Interviewer: A proline in a loop marks one end of this site on a bacterial DUF1844 domain-containing protein.

The target sequence is: MAENFDQEKKNEVLFLQLIMTFETAAWQQMGKLKNPLTNKIEKDLEQARLSIDMLDMIKAKTEGSRTPNETKVLERILSQLKINFVEELEKERKQKAESEKKTEEKGEKKEQKSPNEKSKAQKSKDKKENN

The starting minibinder is: SEEEDALEDFEDAVEEAIDNFKTEIGILTRQHRHLVVILRADEEYSPAGQGEMVAIALKNFKAAVRAAFRNHLRKLANIVADYKEDLREARANN

Modelled complex:
């Protein structure tokens, strides 16, 4: 009886720590947080999907047995991760489309920075011309 | 010189290792702070019950920090070993 109650508190702490571990991994893999092993921001959206899938699996397998607090936190984390994951997928698709366009037009990669810097508003006015 | 280059590489590697360790501790600390907030907002438990959960979280946080520190020391030991080998090679080339 008393041991079961203490175990429930311990399990909530451990459950929240577990889901935060996968959350942090997903943020790192989406390039939103540095990887402390390399001190670099590194994207790997395939791994980010796996981290999110793990959280979805945990949600499914614990349905009906989570505390209200565990449910609230897990659902908020999943929502935030999934919104950001879709955004990162679209950014990657856009970068691929721009890269294929550059290869078709000229094939010269300016050394510029990563493609995401080219999205500055200044390009949006390119209808001007060129003389 | 090769010896000056080895020393510079050693110093850079140590600085990088320290920066990586600081980043890891920052992430662990931020996660711990968020967890404490979440646990103290759990209305299914009294303040005393919330405090028990925070104590468990703190114990786990301390263990995680100790593990990060041990890994940091191992990384520094490897950096020192690499420097000694570089220095030996530099001296053998002269």
């Amino acid at each position: 009886m008393a041991e079961n109650f203490d175990q429930e508190k311990k399990n909530e702490v451990l459950f929240l720590q577990l889901i935060m571990t996968f959350e942090t991994a997903a943020w790192q893999q989406m390039g939103k947080l540095k990887n402390p092993l390399t001190n670099k921001i590194e994207k790997d959206l395939e791994q980010a999907r796996l981290s999110i899938d793990m959280l979805d699996m945990i949600k499914a397998k614990t349905e009906g047995s989570r505390t209200p607090n565990e449910t609230k936190v897990l659902e908020r984390i999943l929502s935030q991760l999934k919104i950001n994951f879709v955004e990162e997928l679209e950014k990657e698709r856009k970068q691929k489309a721009e890269s294929e366009k550059k290869t078709e037009e000229k094939g010269e990669k300016k050394e510029q920075k990563s493609p995401n810097e080219k999205s500055k508003a200044q390009k949006s006015k390119d209808k001007k011309e060129n003389n | 010189s090769e010896e000056e280059d080895a020393l510079e590489d050693f110093e850079d590697a140590v600085e990088e290792a320290i920066d990586n360790f600081k980043t890891e501790i920052g992430i662990l600390t931020r996660q711990h702070r968020h967890l404490v907030v979440i646990l103290r907002a759990d209305e299914e438990y009294s303040p005393a019950g919330q405090g028990e959960m925070v104590a468990i979280a703190l114990k786990n946080f301390k263990a995680a920090v100790r593990a990060a520190f041990r890994n940091h020391l191992r990384k520094l030991a490897n950096i020192v070993a690499d420097y000694k080998e570089d220095l030996r090679e530099a001296r053998a080339n002269n």

How do they meet?

Designer: That proline is target P36. The binder's first helix runs from it across target M20, L16 and V13, while the second lies against target K9, V13 and Q17. All the structures and outcomes here are model predictions, untested by experiment. Each mutant is compared with the reference, the best design so far.

Interviewer: What do the binder mutations T23V and I27H do?

Designer: They are predicted to be tolerated, leaving the reference unchanged. Valine loses threonine's hydrogen bond to target N39 but rests against that residue and P36. Histidine keeps isoleucine's contact with P36 and adds target T24. The hydrogen bond seems dispensable in this combination.

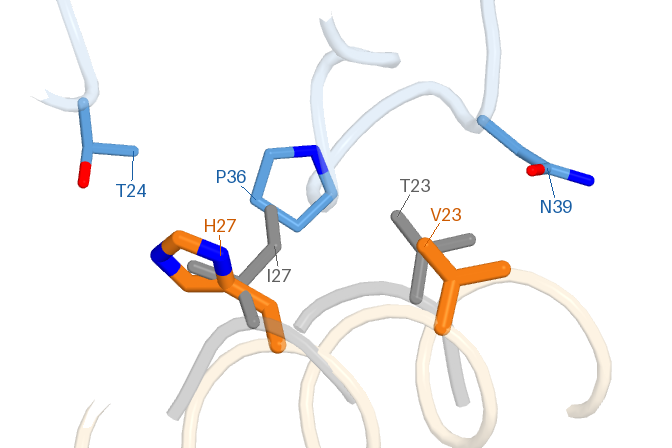
I27H and T23V near target T24, P36 and N39, with the old binder overlaid on the new pose, old side chains gray, new ones orange and target residues blue. Only one of the repeated predictions is pictured each time, with dashes for its possible hydrogen bonds; some don't hold up in repeat predictions, and the text doesn't count them.

Interviewer: How about N20T with G49S?

Designer: The pair is computed to be neutral and is not kept. Position 20 trades its hydrogen bond to target N39 for contact with P36. Serine 49, like the glycine, only grazes the target. Nearby, binder E52 loses its packing against target K9.

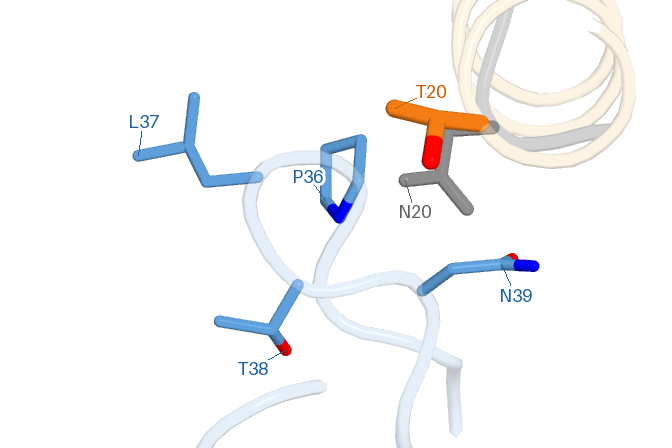
N20T beside target P36, L37, T38 and N39.

Interviewer: And N20F with T23K?

Designer: This mutant is less likely to bind, by the model. Both original residues hydrogen-bond to target N39, and T23 also leans on P36. Neither replacement holds a lasting contact, so the binder probably loses much of its grip on the loop.

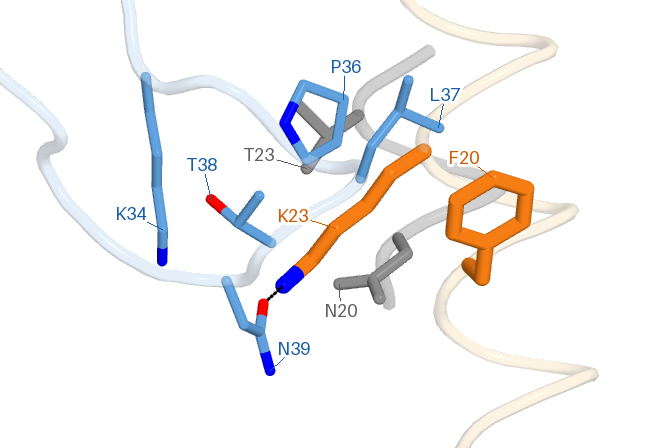
T23K and N20F with target K34, P36, L37 and N39.

Interviewer: What follows from N20I, L39N and A57L?

Designer: They are predicted to be severely damaging. The model cannot place the binder reliably, so any explanation is inference. Isoleucine cannot make the side-chain hydrogen bond to target N39, asparagine puts a polar group where leucine covered target V13, and leucine 57 may crowd V13 and Q17.

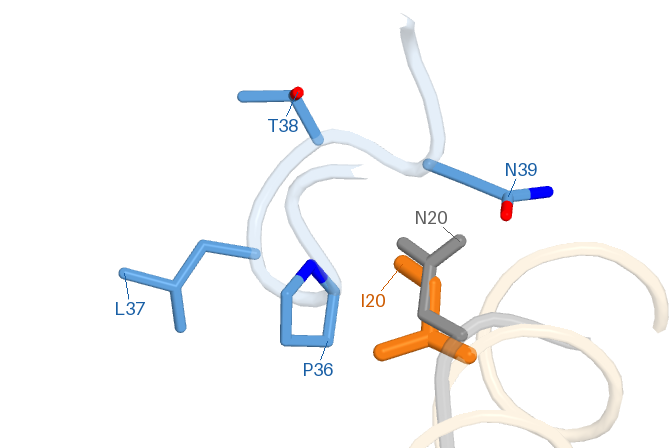
N20I, overlaid on the earlier design's pose, near target P36, L37 and N39.

Interviewer: What about N20Y, I27Y and A57T?

Designer: Together they are expected to hurt. Tyrosine 20 lies against target L37 in place of the bond to N39, and tyrosine 27 leaves P36, only brushing target T24. Position 57 stays marginal. Binder T23 also loses its bond to N39, and binder Y45 its contact with target F5. The large rings may fit poorly beside the loop.

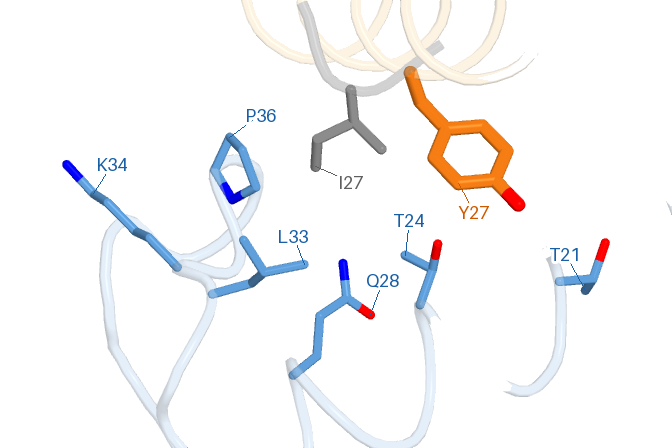
I27Y among target T24, Q28, L33 and P36.

Interviewer: How do Q31A, I56P and N60E fare?

Designer: They are computed to be strongly unfavorable, with no dependable model of the complex. In the reference, Q31 and N60 hydrogen-bond to target T24 and Q17, while I56 covers target K10 and V13. Alanine removes a bonding group, glutamate adds a charge and proline tends to break helices. Any of these could contribute.

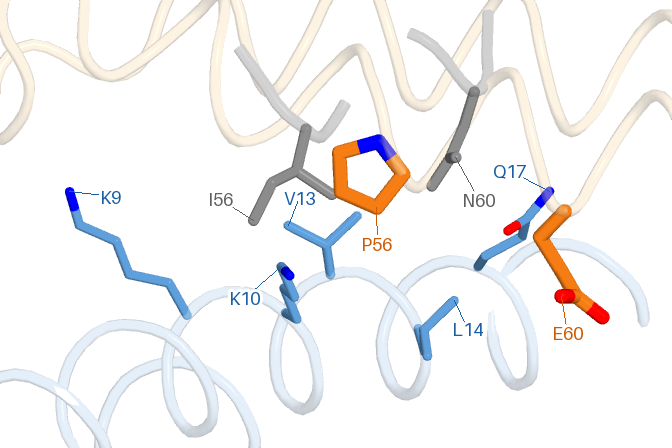
I56P and N60E opposite target K10, V13 and Q17.

Interviewer: What happens with D19G and N20Q?

Designer: The pair is predicted to be advantageous and becomes the reference. Glutamine, one methylene longer than asparagine, hydrogen-bonds to the backbone of target L37 instead of to N39. Position 19 only skims N39 before and after. The extra reach is a plausible cause, though glycine may contribute too.

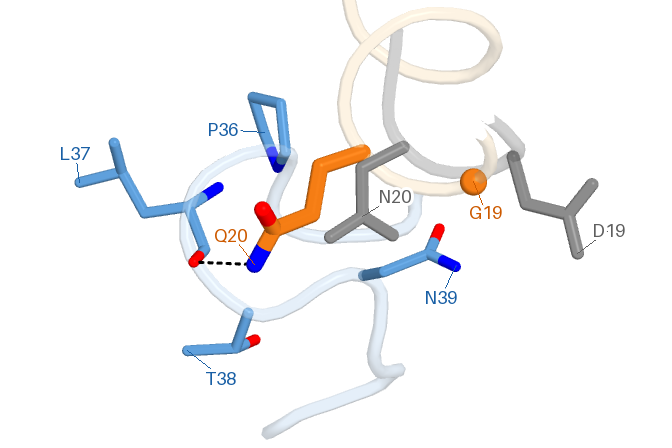
N20Q and D19G alongside target P36, L37, T38 and N39.

Interviewer: And E44D, G51A and K84R?

Designer: They are expected neither to help nor to hurt, so the reference stays. In the binder's loop, glutamate 44 rests on target P68, whereas the shorter aspartate hardly reaches P68 or N69. Positions 51 and 84 make no consistent contact with the target in either form.

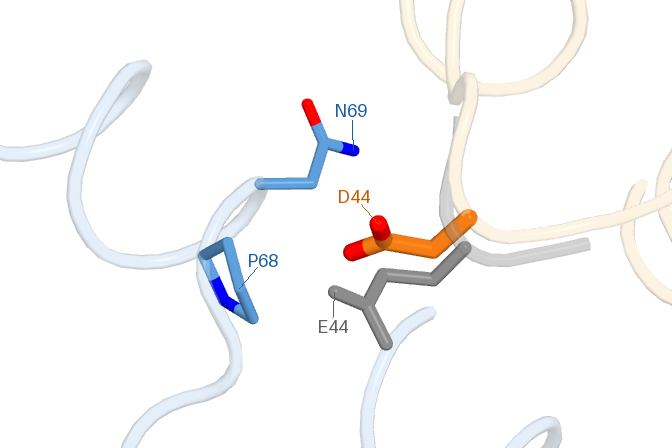
E44D near target P68 and N69.

Interviewer: What do T23M and L35Q do?

Designer: By the model, this mutant is far less likely to bind, and its placement is uncertain. Binder L35 normally sits among target L16, Q17 and M20, a largely nonpolar patch where an amide may be costly to bury. Methionine also replaces a threonine that touches target K34 and P36 and bonds to N39, so the blame cannot be apportioned.

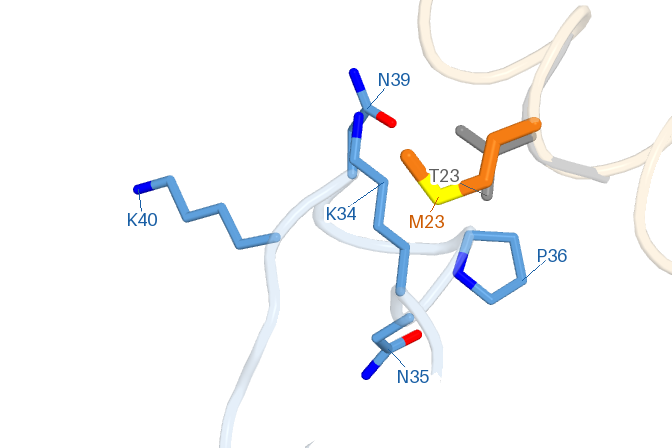
T23M, superimposed on the earlier design's pose, with target K34, P36 and N39.

Interviewer: How about H34L with E44V?

Designer: Both together are predicted to be tolerated, and are not carried forward. Leucine takes over histidine's contact with target M20, and valine takes over glutamate's with target P68. Making these contacts more hydrophobic brings no evident gain.

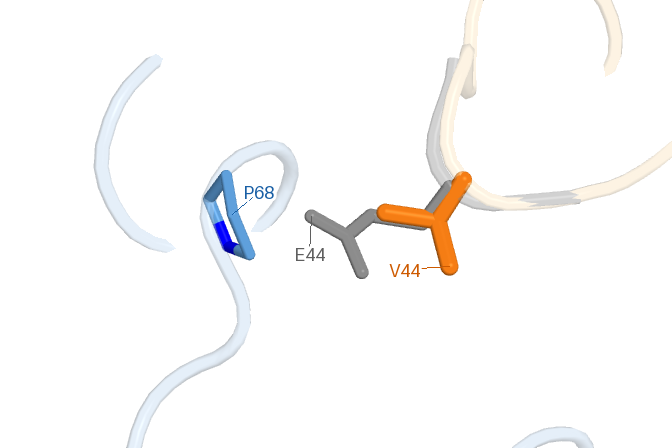
E44V next to target P68.

Interviewer: And E16L with H34K?

Designer: This combination is computed to be favorable and is the new reference. Lysine keeps the contact with target M20 and adds a salt bridge to target E23. Its hydrocarbon stem and charged tip seem suited to those neighbors, offering a pairing that leucine cannot. Binder position 16 goes from no stable contact to grazing target T38 and N39, and may share the credit.

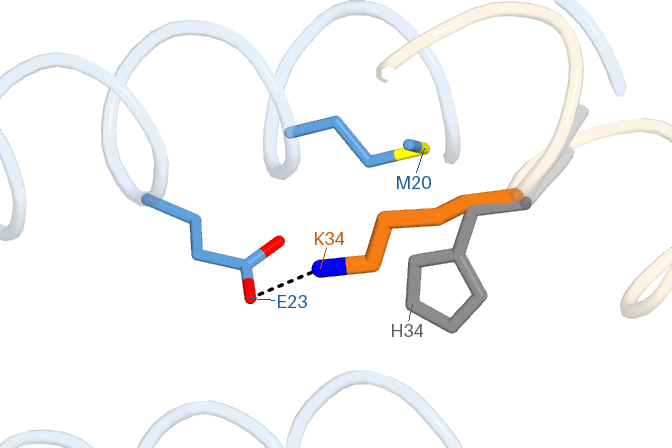
H34K with target M20 and E23.

Interviewer: What comes of E44Y and I56M?

Designer: The mutant is about as likely to bind, by the model, and the reference stands. Tyrosine lets go of target P68, and methionine keeps target K10 but loses V13. The backbone hydrogen bond from binder I38 to target N69 also goes, as does binder M53's contact with target E12. The contacts do not explain why these losses cost so little.

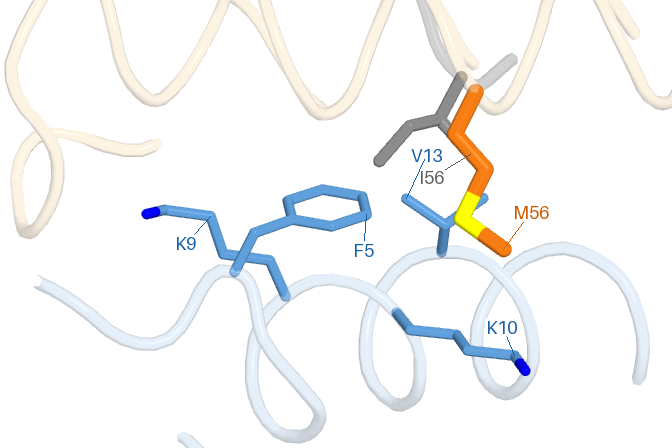
I56M near target F5, K9, K10 and V13.

Interviewer: What about Q20N with A41D?

Designer: These mutations are expected to hurt. Returning to asparagine loses the bond to the backbone of target L37, leaving only glancing contacts with the loop. Aspartate 41, like alanine, scarcely meets target K72, and binder I38 loses its backbone bond to target N69. This supports a role for glutamine's reach without isolating it.

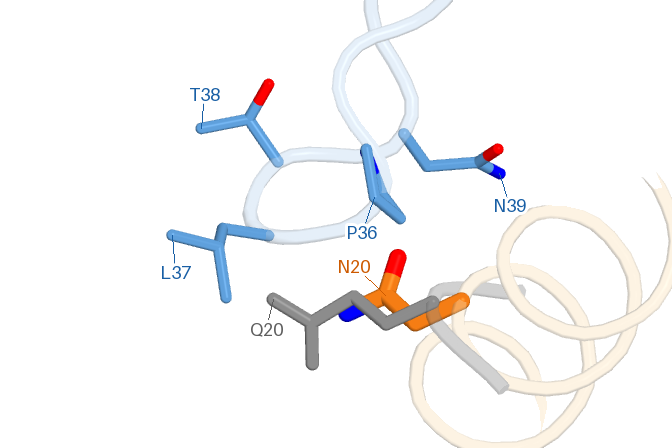
Q20N beside target P36, L37, T38 and N39.

Interviewer: How do G19L and N60L fare?

Designer: They are computed to be unfavorable. Leucine 60 exchanges a hydrogen bond to target Q17 for packing against target L14, and leucine 19 loses glycine's faint contact with target N39. The new nonpolar contact may not repay the lost bond, although position 19 could also matter.

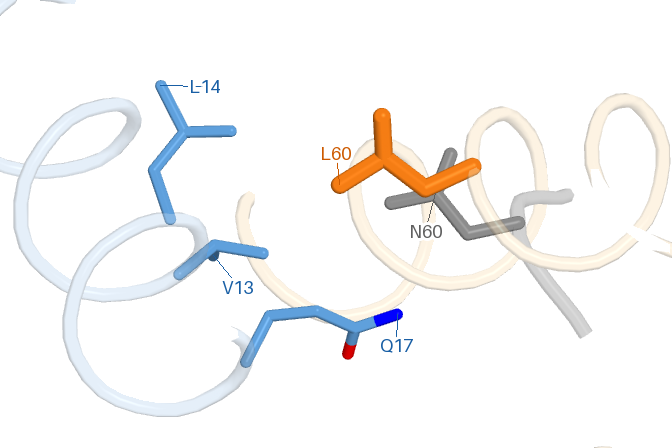
N60L opposite target V13, L14 and Q17.

Interviewer: And I27D, L35R and D42A?

Designer: The set is predicted to be highly damaging, and no trustworthy arrangement emerges. Aspartate puts a charge where isoleucine met target P36, and arginine brings another to the patch around target L16 and M20. Alanine removes an acid close to target E12, but also the side chain that touched N69. Any relief from repulsion is presumably outweighed.

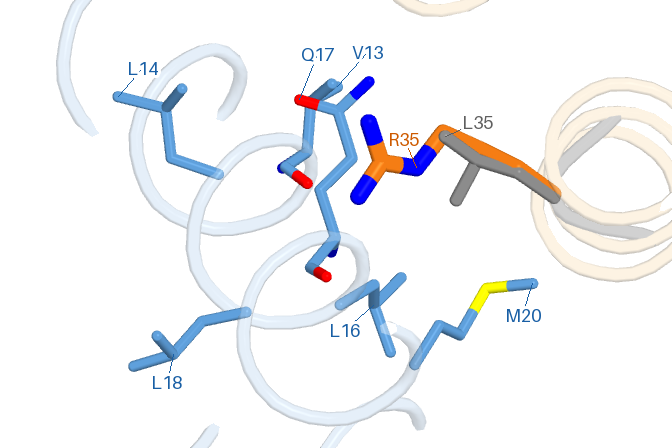
L35R, overlaid on the earlier design's pose, among target L16, Q17 and M20.

Interviewer: What do E24K, R30M and I38Q do?

Designer: They are expected to help, and this mutant becomes the reference. Position 24 still only brushes target P36, and methionine, like arginine, lies against target L33. Glutamine 38 keeps the backbone bond to target N69 and the contact with V73 but gives up target L16, while binder L35 loses target M20. With no contact gained, the reason for the improvement is unclear.

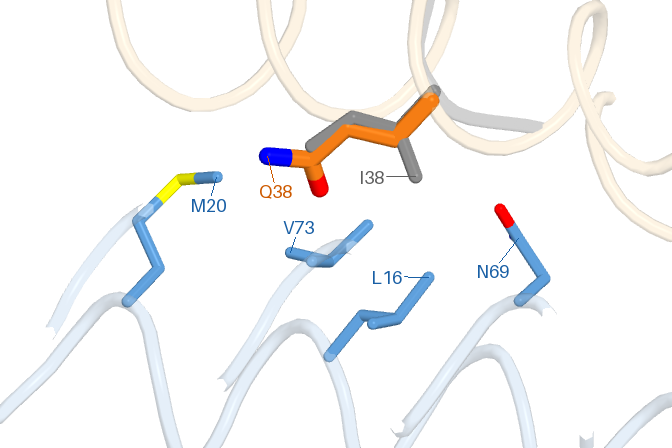
I38Q with target L16, M20, N69 and V73.

Interviewer: Which design ranks highest overall?

Designer: That one, carrying E16L, D19G, N20Q, E24K, R30M, H34K and I38Q. By the model, it is far more likely to bind than the start, and its interface is predicted with confidence.

Its sequence is: SEEEDALEDFEDAVELAIGQFKTKIGILTMQHRKLVVQLRADEEYSPAGQGEMVAIALKNFKAAVRAAFRNHLRKLANIVADYKEDLREARANN

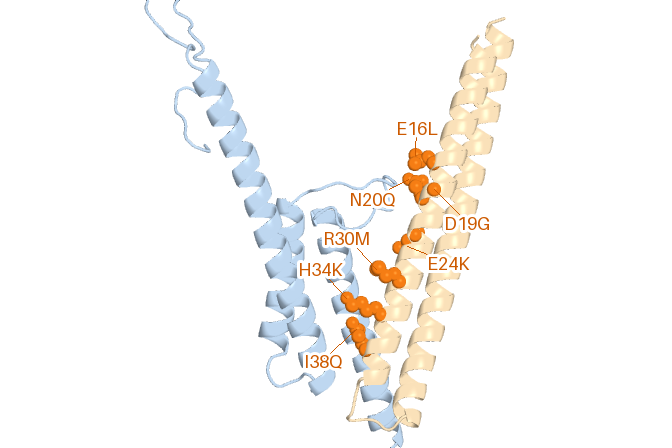
The whole final complex, with the target pale blue, the binder pale orange and side chains that differ from the start as orange spheres.

Interviewer: So what does this target want from a binder?

Designer: The predictions favor a nonpolar center, with binder L35 on target L16, and binder L39, M53 and I56 around target V13. Around it they favor matched polar groups: binder Q20 reaching the backbone of target L37, binder K34 and E52 pairing with target E23 and K9, and amides at binder 31 and 60 bonding to target T24 and Q17. Beside target P36, modest side chains seem to fit, such as threonine or valine at binder 23 and isoleucine or histidine at 27. Binder position 44 accepts varied chemistry.

The predictions disfavor mutants with polar or charged residues at binder 35 or 39, aromatic rings at 20, long side chains at 23, proline at 56 or loss of the amide at 60. Because every mutation comes with others, each of these preferences remains an inference.